Client: The target is a family 2 glycosyl transferase from the Terrabacteria group, possibly just one domain. My nanobody faces a site made mostly of loops and helices.

Target: MSREPHEYGQDEPAQAPPDTAGGDPPPPVDVVLPCLDEASALPWVIERVPPGWRAIVVDNGSTDGSAGIAAELGALVVSEPRRGFGAACHAGLSAATAEFVCFCDCDASLDPALLPQMVERVRVGGADLVLGRRRPVRRGVWPAHARIGNAVVARMLRSRTGVRVRDIGPMRAARRVDLLKLGMTDRRSGYPLETVVRAADAGWRVDEVDVPYLPRSGASKVTGTWRGTWTAVRDMTAVLREPPGPEGVRARGGRP

Starting nanobody: QVQLVESGGGLVQAGGSLRLSCGASGTDFGFNSMGWYRQASGKQRELVASILDEGMIYYADSVKGRFTISRDNAKNTVYLQMNSLKPEDTAVYYCKALDKVFFLRWQYWGQGTQVTVSS

Predicted complex (target, then binder):
């Protein structure tokens, strides 16, 4: 659960020449798949990654053979032994070489085949960061406590940055070099929110595309550990509590 | 708090069958996934089978075709039907459940139930 911070440096240039990656050309898109004990879902998820794109499965300390399954299915496997969603995302971003990078959960709740429409918005210059706005395919797929918690986080984000994002979800697309320049420092649950905050501070255009949110719970079970939801909201939003200040706070990296 | 309790273990002769069950208590919410692991004496714990709440299933190669995992989401219970048992299936079997909220995950483990297959 707790992880030591892992700082990844970044360079001044916004982009690298297309052919400096070595022998084989890079894939057009790298899809970062943070993974902790997802053996059941990995075959479906990797199969759904668009042809010619590369899946980067970041094994975040799985004990169920997920890394081996991912490798057998042709994914690039990156090991990140420090548990934490942000640590896994950042390790995948650091290993990516494509012009575009996507993030997607590997629990089968979101379909990677939907990523091309998000990448296209970035490619044509319509946005610098595109988020998938989760739309439950039926009632009950997304419990009320989670929906309310997500709404609270989105409101806090808008209050702090002015950015109109309705869902702080895991499905995302952007140019690799631009994401690296943001200098994300969180390695826990705040990484996805920090990304949007830093993108907003950098003047990025942040857009949303509706994506179906597939059932992980089709049961009629009453949803709800409100305590767990508020714990998660508190952990995630800790990144918002830094004082608004000059961008020159070097511990957080420079901002234009 | 949340507790997983396994039952159905025991001694059985080779070729026999057992049905394990694992019920969750201390919660009224469902889990994103549930599964069975086993640990033979002197060996590392290994995944046997796992199932998502929408029926997506994984089996280890060593049990495929002989074991069947299922779950009853209304009861928060996962089952493992073990047929054509072999002595190498002898192990302590553990139930595991995973719950995810936003970008945090909670894992829950049972205390285990012994399965012994005699030749």
């Amino acid at each position: 659960m707790s992880r030591e911070p892992h700082e990844y440096g970044q360079d001044e240039p916004a982009q690298a020449p297309p052919d400096t990656a070595g022998g084989d050309p890079p894939p057009p898109v790298d899809v970062v798949l943070p993974c902790l004990d997802e053996a059941s879902a990995l075959p479906w998820v990797i199969e759904r990654v668009p042809p010619g794109w590369r899946a980067i499965v970041v094994d975040n300390g799985s004990t169920d053979g997920s890394a081996g399954i991912a490798a057998e299915l042709g994914a690039l496997v990156v090991s990140e032994p420090r548990r934490g969603f942000g640590a896994a995302c950042h390790a995948g971003l650091s290993a990516a070489t494509a012009e575009f990078v996507c993030f997607c959960d590997c629990d089968a709740s979101l379909d990677p085949a939907l990523l091309p429409q998000m990448v296209e918005r970035v490619r044509v210059g319509g946005a610098d960061l595109v988020l998938g706005r989760r739309r439950p395919v039926r009632r009950g797929v997304w419990p009320a406590h989670a929906r309310i918690g997500n709404a609270v986080v989105a409101r806090m984000l808008r209050s702090r940055t002015g950015v109109r994002v309705r869902d702080i979800g895991p499905m995302r697309a952007a140019r690799r070099v631009d994401l690296l320049k943001l200098g994300m420092t969180d390695r826990r649950s705040g990484y996805p929110l920090e990304t949007v905050v830093r993108a907003a501070d950098a003047g990025w255009r942040v857009d949303e595309v509706d994506v179906p949110y597939l059932p992980r719970s089709g049961a009629s079970k009453v949803t709800g550990t409100w305590r767990g939801t508020w714990t998660a909201v508190r952990d995630m939003t800790a990144v918002l509590r830094e004082p608004p200040g000059p961008e020159g706070v070097r511990a957080r990296g420079g901002r234009p | 708090q949340v507790q997983l309790v396994e039952s159905g273990g025991g001694l059985v002769q080779a070729g026999g069958s057992l049905r394990l069950s694992c019920g969750a208590s201390g919660t009224d919410f469902g889990f994103n996934s549930m599964g069975w692991y086993r640990q033979a004496s002197g060996k590392q714990r290994e995944l046997v089978a796992s199932i998502l709440d929408e029926g997506m299933i994984y089996y280890a190669d060593s049990v495929k075709g002989r074991f069947t995992i299922s779950r009853d989401n209304a009861k928060n219970t996962v089952y493992l039907q073990m047929n054509s048992l072999k002595p190498e299936d002898t192990a302590v079997y553990y139930c595991k459940a995973l719950d995810k909220v936003f970008f945090l995950r909670w894992q829950y483990w049972g205390q285990g139930t012994q399965v012994t297959v005699s030749s």

Consultant: Every structure and outcome here is computed, with no measured affinity behind it. Numbering runs sequentially along each chain, not by an antibody scheme. Swaps are always in the binder.

Client: First comes E54Q in CDR2, where the glutamate pairs with target R138 and touches P215. What is your verdict?

Consultant: Favourable; predicted binding goes up greatly. Q54 hydrogen-bonds to the backbone of target D107, and a neutral amide probably suits that acidic neighbour better. This becomes the working design.

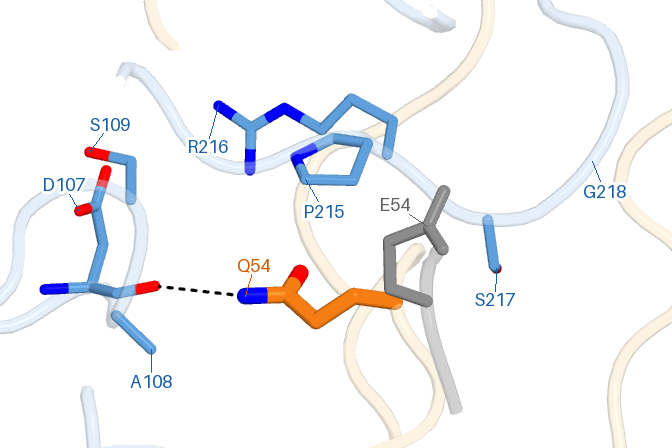
E54Q near target D107, A108 and P215, with the old side chain gray, the new one orange and the target blue. In every panel, a dashed line is a polar contact in that particular model; the text goes by what most predictions agree on, which may be fewer bonds.

Client: Next are D28P in CDR1 and L98F in CDR3. D28 grazes target K221 and V222, while L98 grazes L36, D37 and E38. Beneficial, detrimental or neutral?

Consultant: Strongly detrimental, by prediction, so both are dropped. No reliable pose emerges. Proline might distort its loop, or phenylalanine might crowd the target, but neither is tested alone.

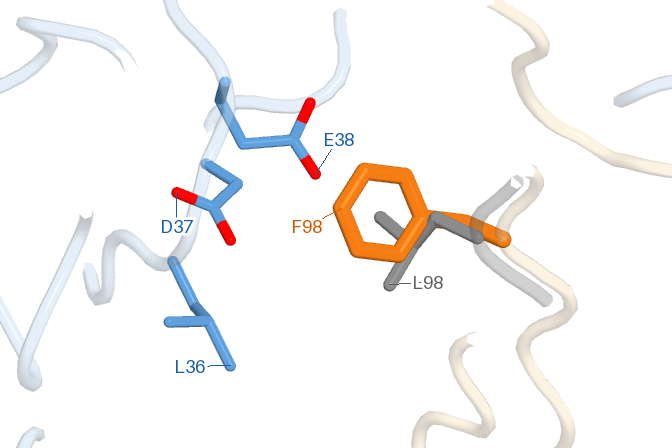
L98F beside target L36, D37 and E38.

Client: D53 in CDR2 pairs with target R216 and hydrogen-bonds to S217. F102 in CDR3 lies against G149, N150, A232, V233 and M236. What happens with D53S and F102M?

Consultant: Predicted affinity holds steady, and neither is kept. S53 still touches both partners, without those bonds. M102 retains all but N150, suggesting a flexible hydrophobic chain can stand in for the ring.

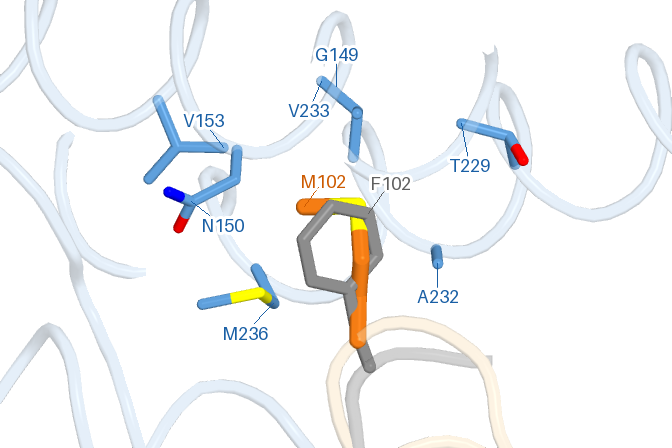
F102M among target G149, N150, A232, V233 and M236.

Client: This step pairs D53E, at that same R216 and S217 contact, with V101I in CDR3, where valine touches target T229. Is it likely to be harmful?

Consultant: No, it is predicted to be beneficial, and both join the working design. E53 keeps the salt bridge, while I101 adds target G228 and A232. Fuller coverage of that helix may help, though the credit cannot be divided.

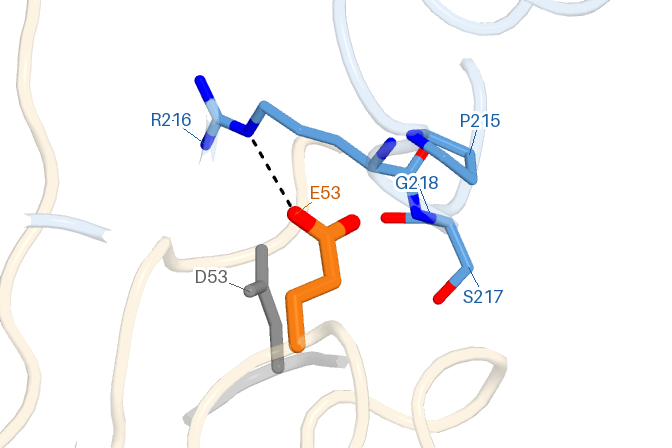
D53E beside target R216 and S217.

Client: In CDR2, L52 rests on target S40 and A41, and M56 on W44 and A108. Should I expect a boost from L52N with M56L?

Consultant: Yes, a large boost is predicted, and both carry forward. N52 hydrogen-bonds to the backbone of target D107, while L56 covers S40, A41 and W44. Binder S50 and Y58 lose hydrogen bonds to S40. The pair plausibly divides the work, with leucine taking over the packing and asparagine supplying a polar anchor.

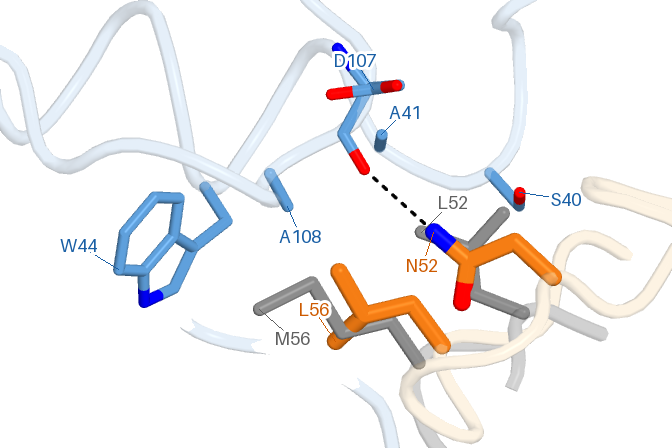
L52N and M56L near target S40, A41, W44 and D107.

Client: G30 in CDR1 has no stable partner, and Q54 now rests on target A108. Do G30I and Q54L improve on the working design?

Consultant: No, predicted affinity is about equal, so neither stays. I30 reaches target G218 and S220, and L54 adds L214, P215 and R216. Binder L56 loses W44, however, so gains and losses may cancel.

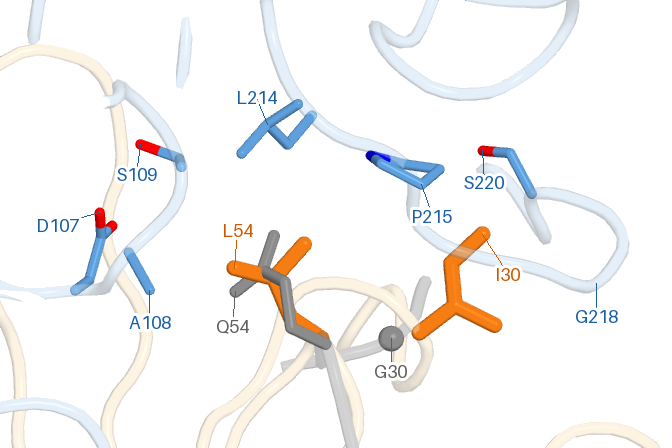
G30I and Q54L near target A108, L214, P215, G218 and S220.

Client: E53 now only leans on target R216. What is your verdict on E53S?

Consultant: Neutral; predicted binding is flat, and E53 stays. Serine keeps that contact and hydrogen-bonds with target S217, so negative charge seems dispensable here.

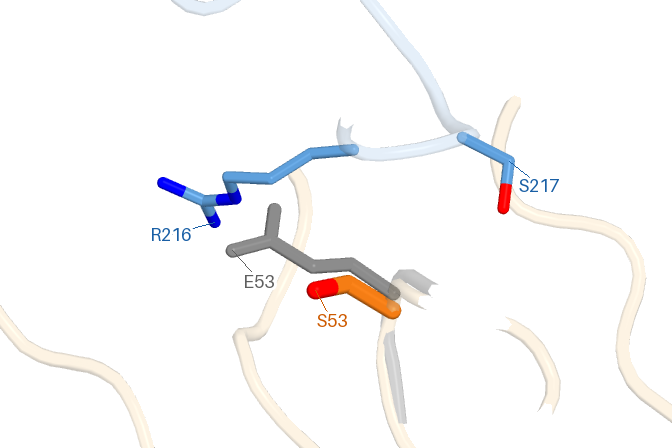
E53S beside target R216 and S217.

Client: R105 in CDR3 touches target L36 and hydrogen-bonds to N60 and the G84 backbone. How would you label R105H?

Consultant: Neutral in the predictions, and not adopted. Histidine keeps only L36. Arginine's bonds may contribute little, or new contacts from binder F29 and N73 may compensate.

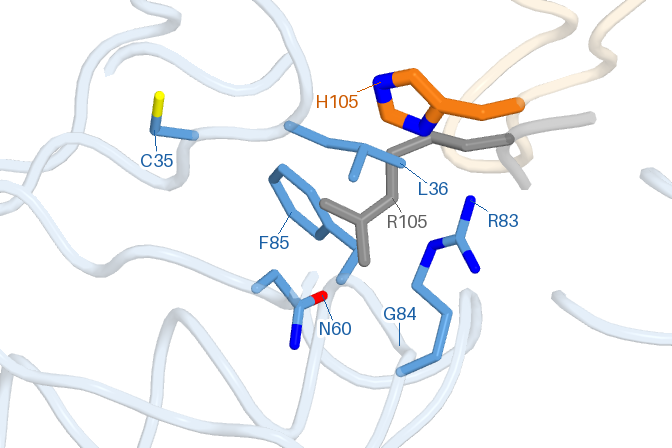
R105H near target L36, N60 and G84.

Client: Y58 in CDR2 covers target A39, S40 and I69. F103 in CDR3 sits among F85, G169, P170, S189, P192 and M236. What happens with Y58N and F103L?

Consultant: Predicted affinity falls sharply, so both are rejected. N58 loses I69, and L103 retains only F85, P170 and P192. Smaller side chains probably leave hydrophobic surface uncovered, though either swap could dominate.

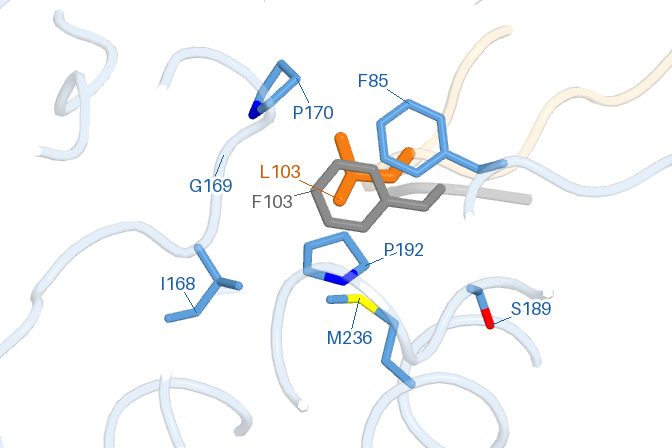
F103L among target F85, G169, P170, S189, P192 and M236.

Client: F29 in CDR1 lies on target G224 and T225, and R105 still meets L36, N60 and G84. Are F29G and R105K likely to be harmful?

Consultant: No, likely neutral by prediction, and neither is kept. G29 only brushes target K221 and T223, suggesting the ring is optional. K105 holds L36, bonds to its backbone and pairs with E38, perhaps replacing arginine's bonds.

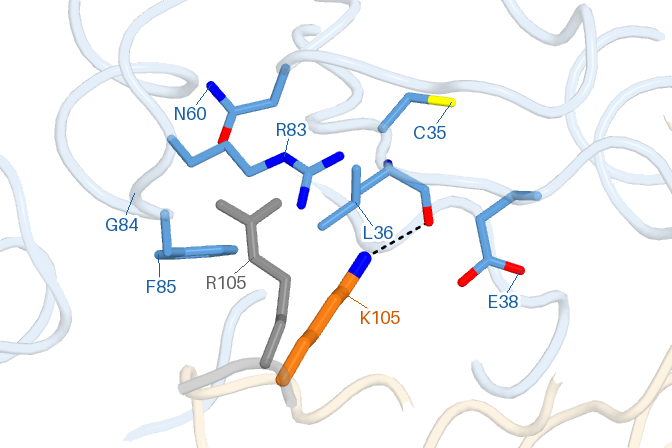
R105K near target L36, E38, N60 and G84.

Client: Should I expect a boost from I57K with R105Y? I57 in CDR2 skims target S40, and R105 has those same partners.

Consultant: No, expect no change; the working design stands. K57 also just skims S40. Y105 lies against target L36 and F85, so packing may serve as well as charge there.

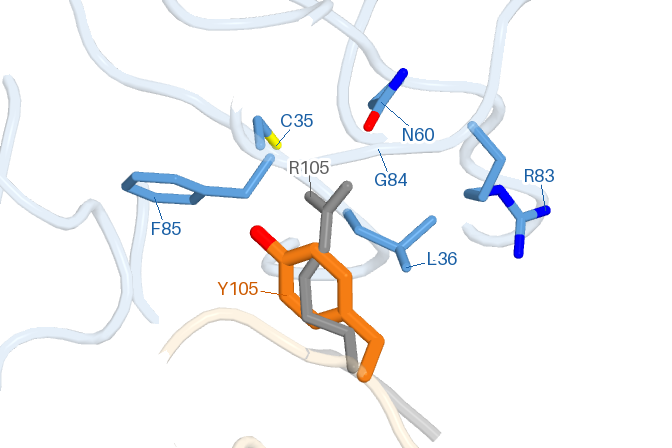
R105Y near target L36 and F85.

Client: L56 spans target S40, A41 and W44. Does L56V give better affinity than the working design?

Consultant: No, predicted affinity is far poorer, and leucine stays. Valine touches only S40. One carbon shorter and branched closer to the backbone, it apparently cannot fill the space against A41 and W44.

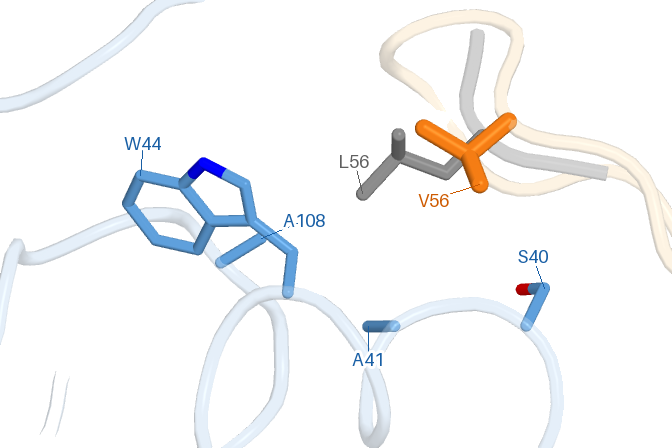
L56V near target S40, A41 and W44.

Client: What is your verdict on F29D with Y58D? The old rings cover target G224 and T225, and A39, S40 and I69, respectively.

Consultant: Unfavourable; predicted binding drops steeply, and both are discarded. With no trustworthy pose, there are no new contacts to read. I suspect Y58D, since position 29 tolerates glycine, but charge could hurt at either place.

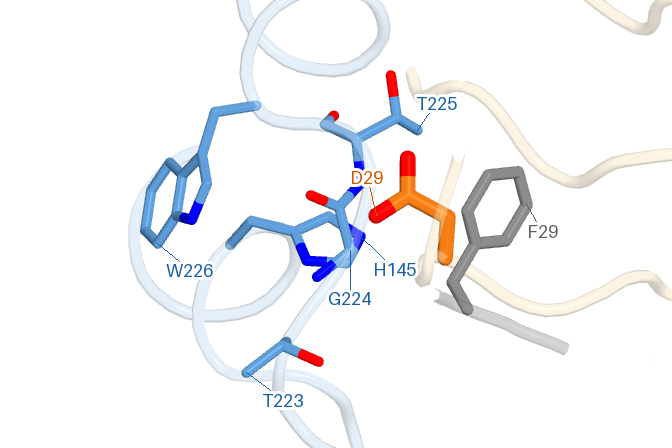
F29D, laid onto the earlier design's pose, near target G224 and T225.

Client: How would you label Y58W, again replacing the tyrosine on target A39, S40 and I69?

Consultant: Neutral, as modelled, so tyrosine stays. Tryptophan covers the same residues, suggesting that an aromatic face matters more than the hydroxyl.

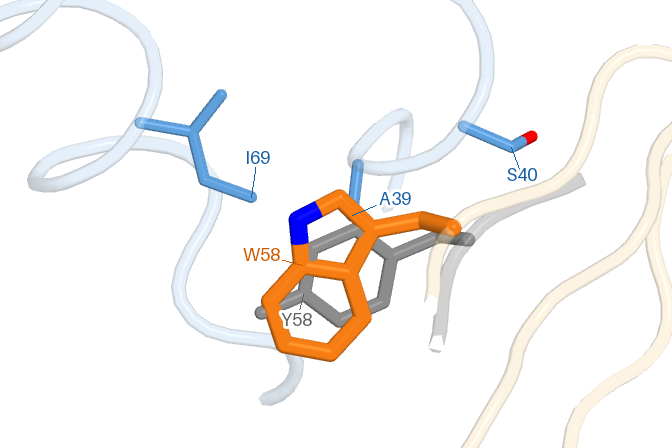
Y58W against target A39, S40 and I69.

Client: And what happens with F29W, where phenylalanine rests on target G224 and T225?

Consultant: Predicted affinity holds steady, and F29 is retained. Tryptophan shifts to target R216 and K221, which fits a peripheral position with no snug pocket.

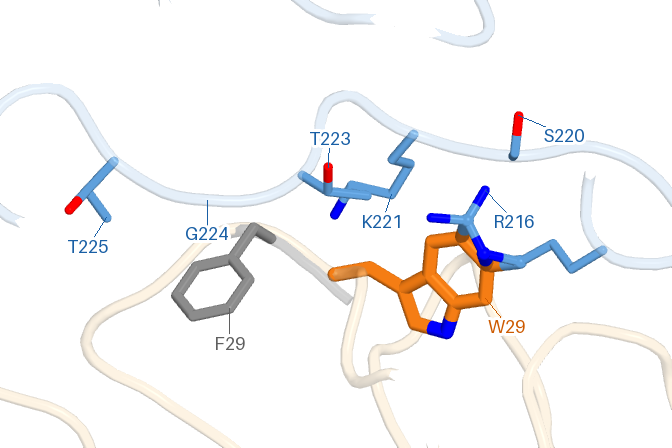
F29W near target R216, K221, G224 and T225.

Client: Which design is best overall?

Consultant: The one carrying L52N, D53E, E54Q, M56L and V101I. Its interface is confidently modelled, and its predicted binding is far better than the start's.

Final nanobody: QVQLVESGGGLVQAGGSLRLSCGASGTDFGFNSMGWYRQASGKQRELVASINEQGLIYYADSVKGRFTISRDNAKNTVYLQMNSLKPEDTAVYYCKALDKIFFLRWQYWGQGTQVTVSS

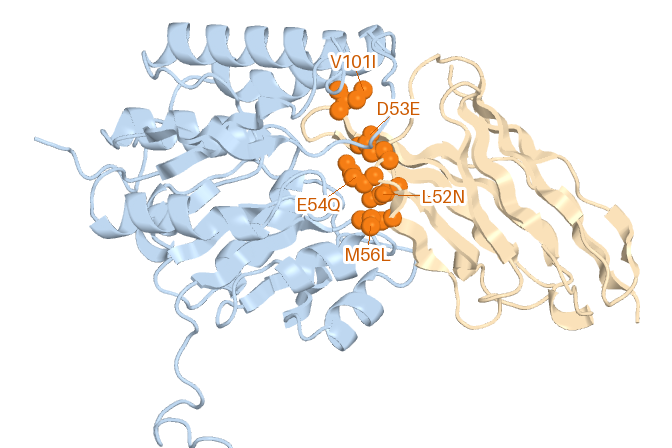
The whole final complex, with the target pale blue, the binder pale orange and side chains differing from the start as orange spheres.

Client: So what does this target want from a binder?

Consultant: The predictions favor hydrophobic packing from CDR2 and CDR3. Keep leucine at 56 against target A41 and W44, and a large aromatic at 58 reaching I69. In CDR3, they favor hydrophobic I101 and F102 against the helix bearing target A232, and F103 in the pocket around F85 and P170, though none of these is tested alone.

Near target D107 and A108, they favor neutral amides at binder 52 and 54, with the clearer evidence at 54. Binder K96 and K100 pair with the acidic D37, E38 and D107, but are never varied. Positions 29, 53 and 105 accept several side chains with little predicted change.

Avoid glutamate at 54, valine at 56, shrinking 58 and 103 together, and the pairs D28P with L98F and F29D with Y58D.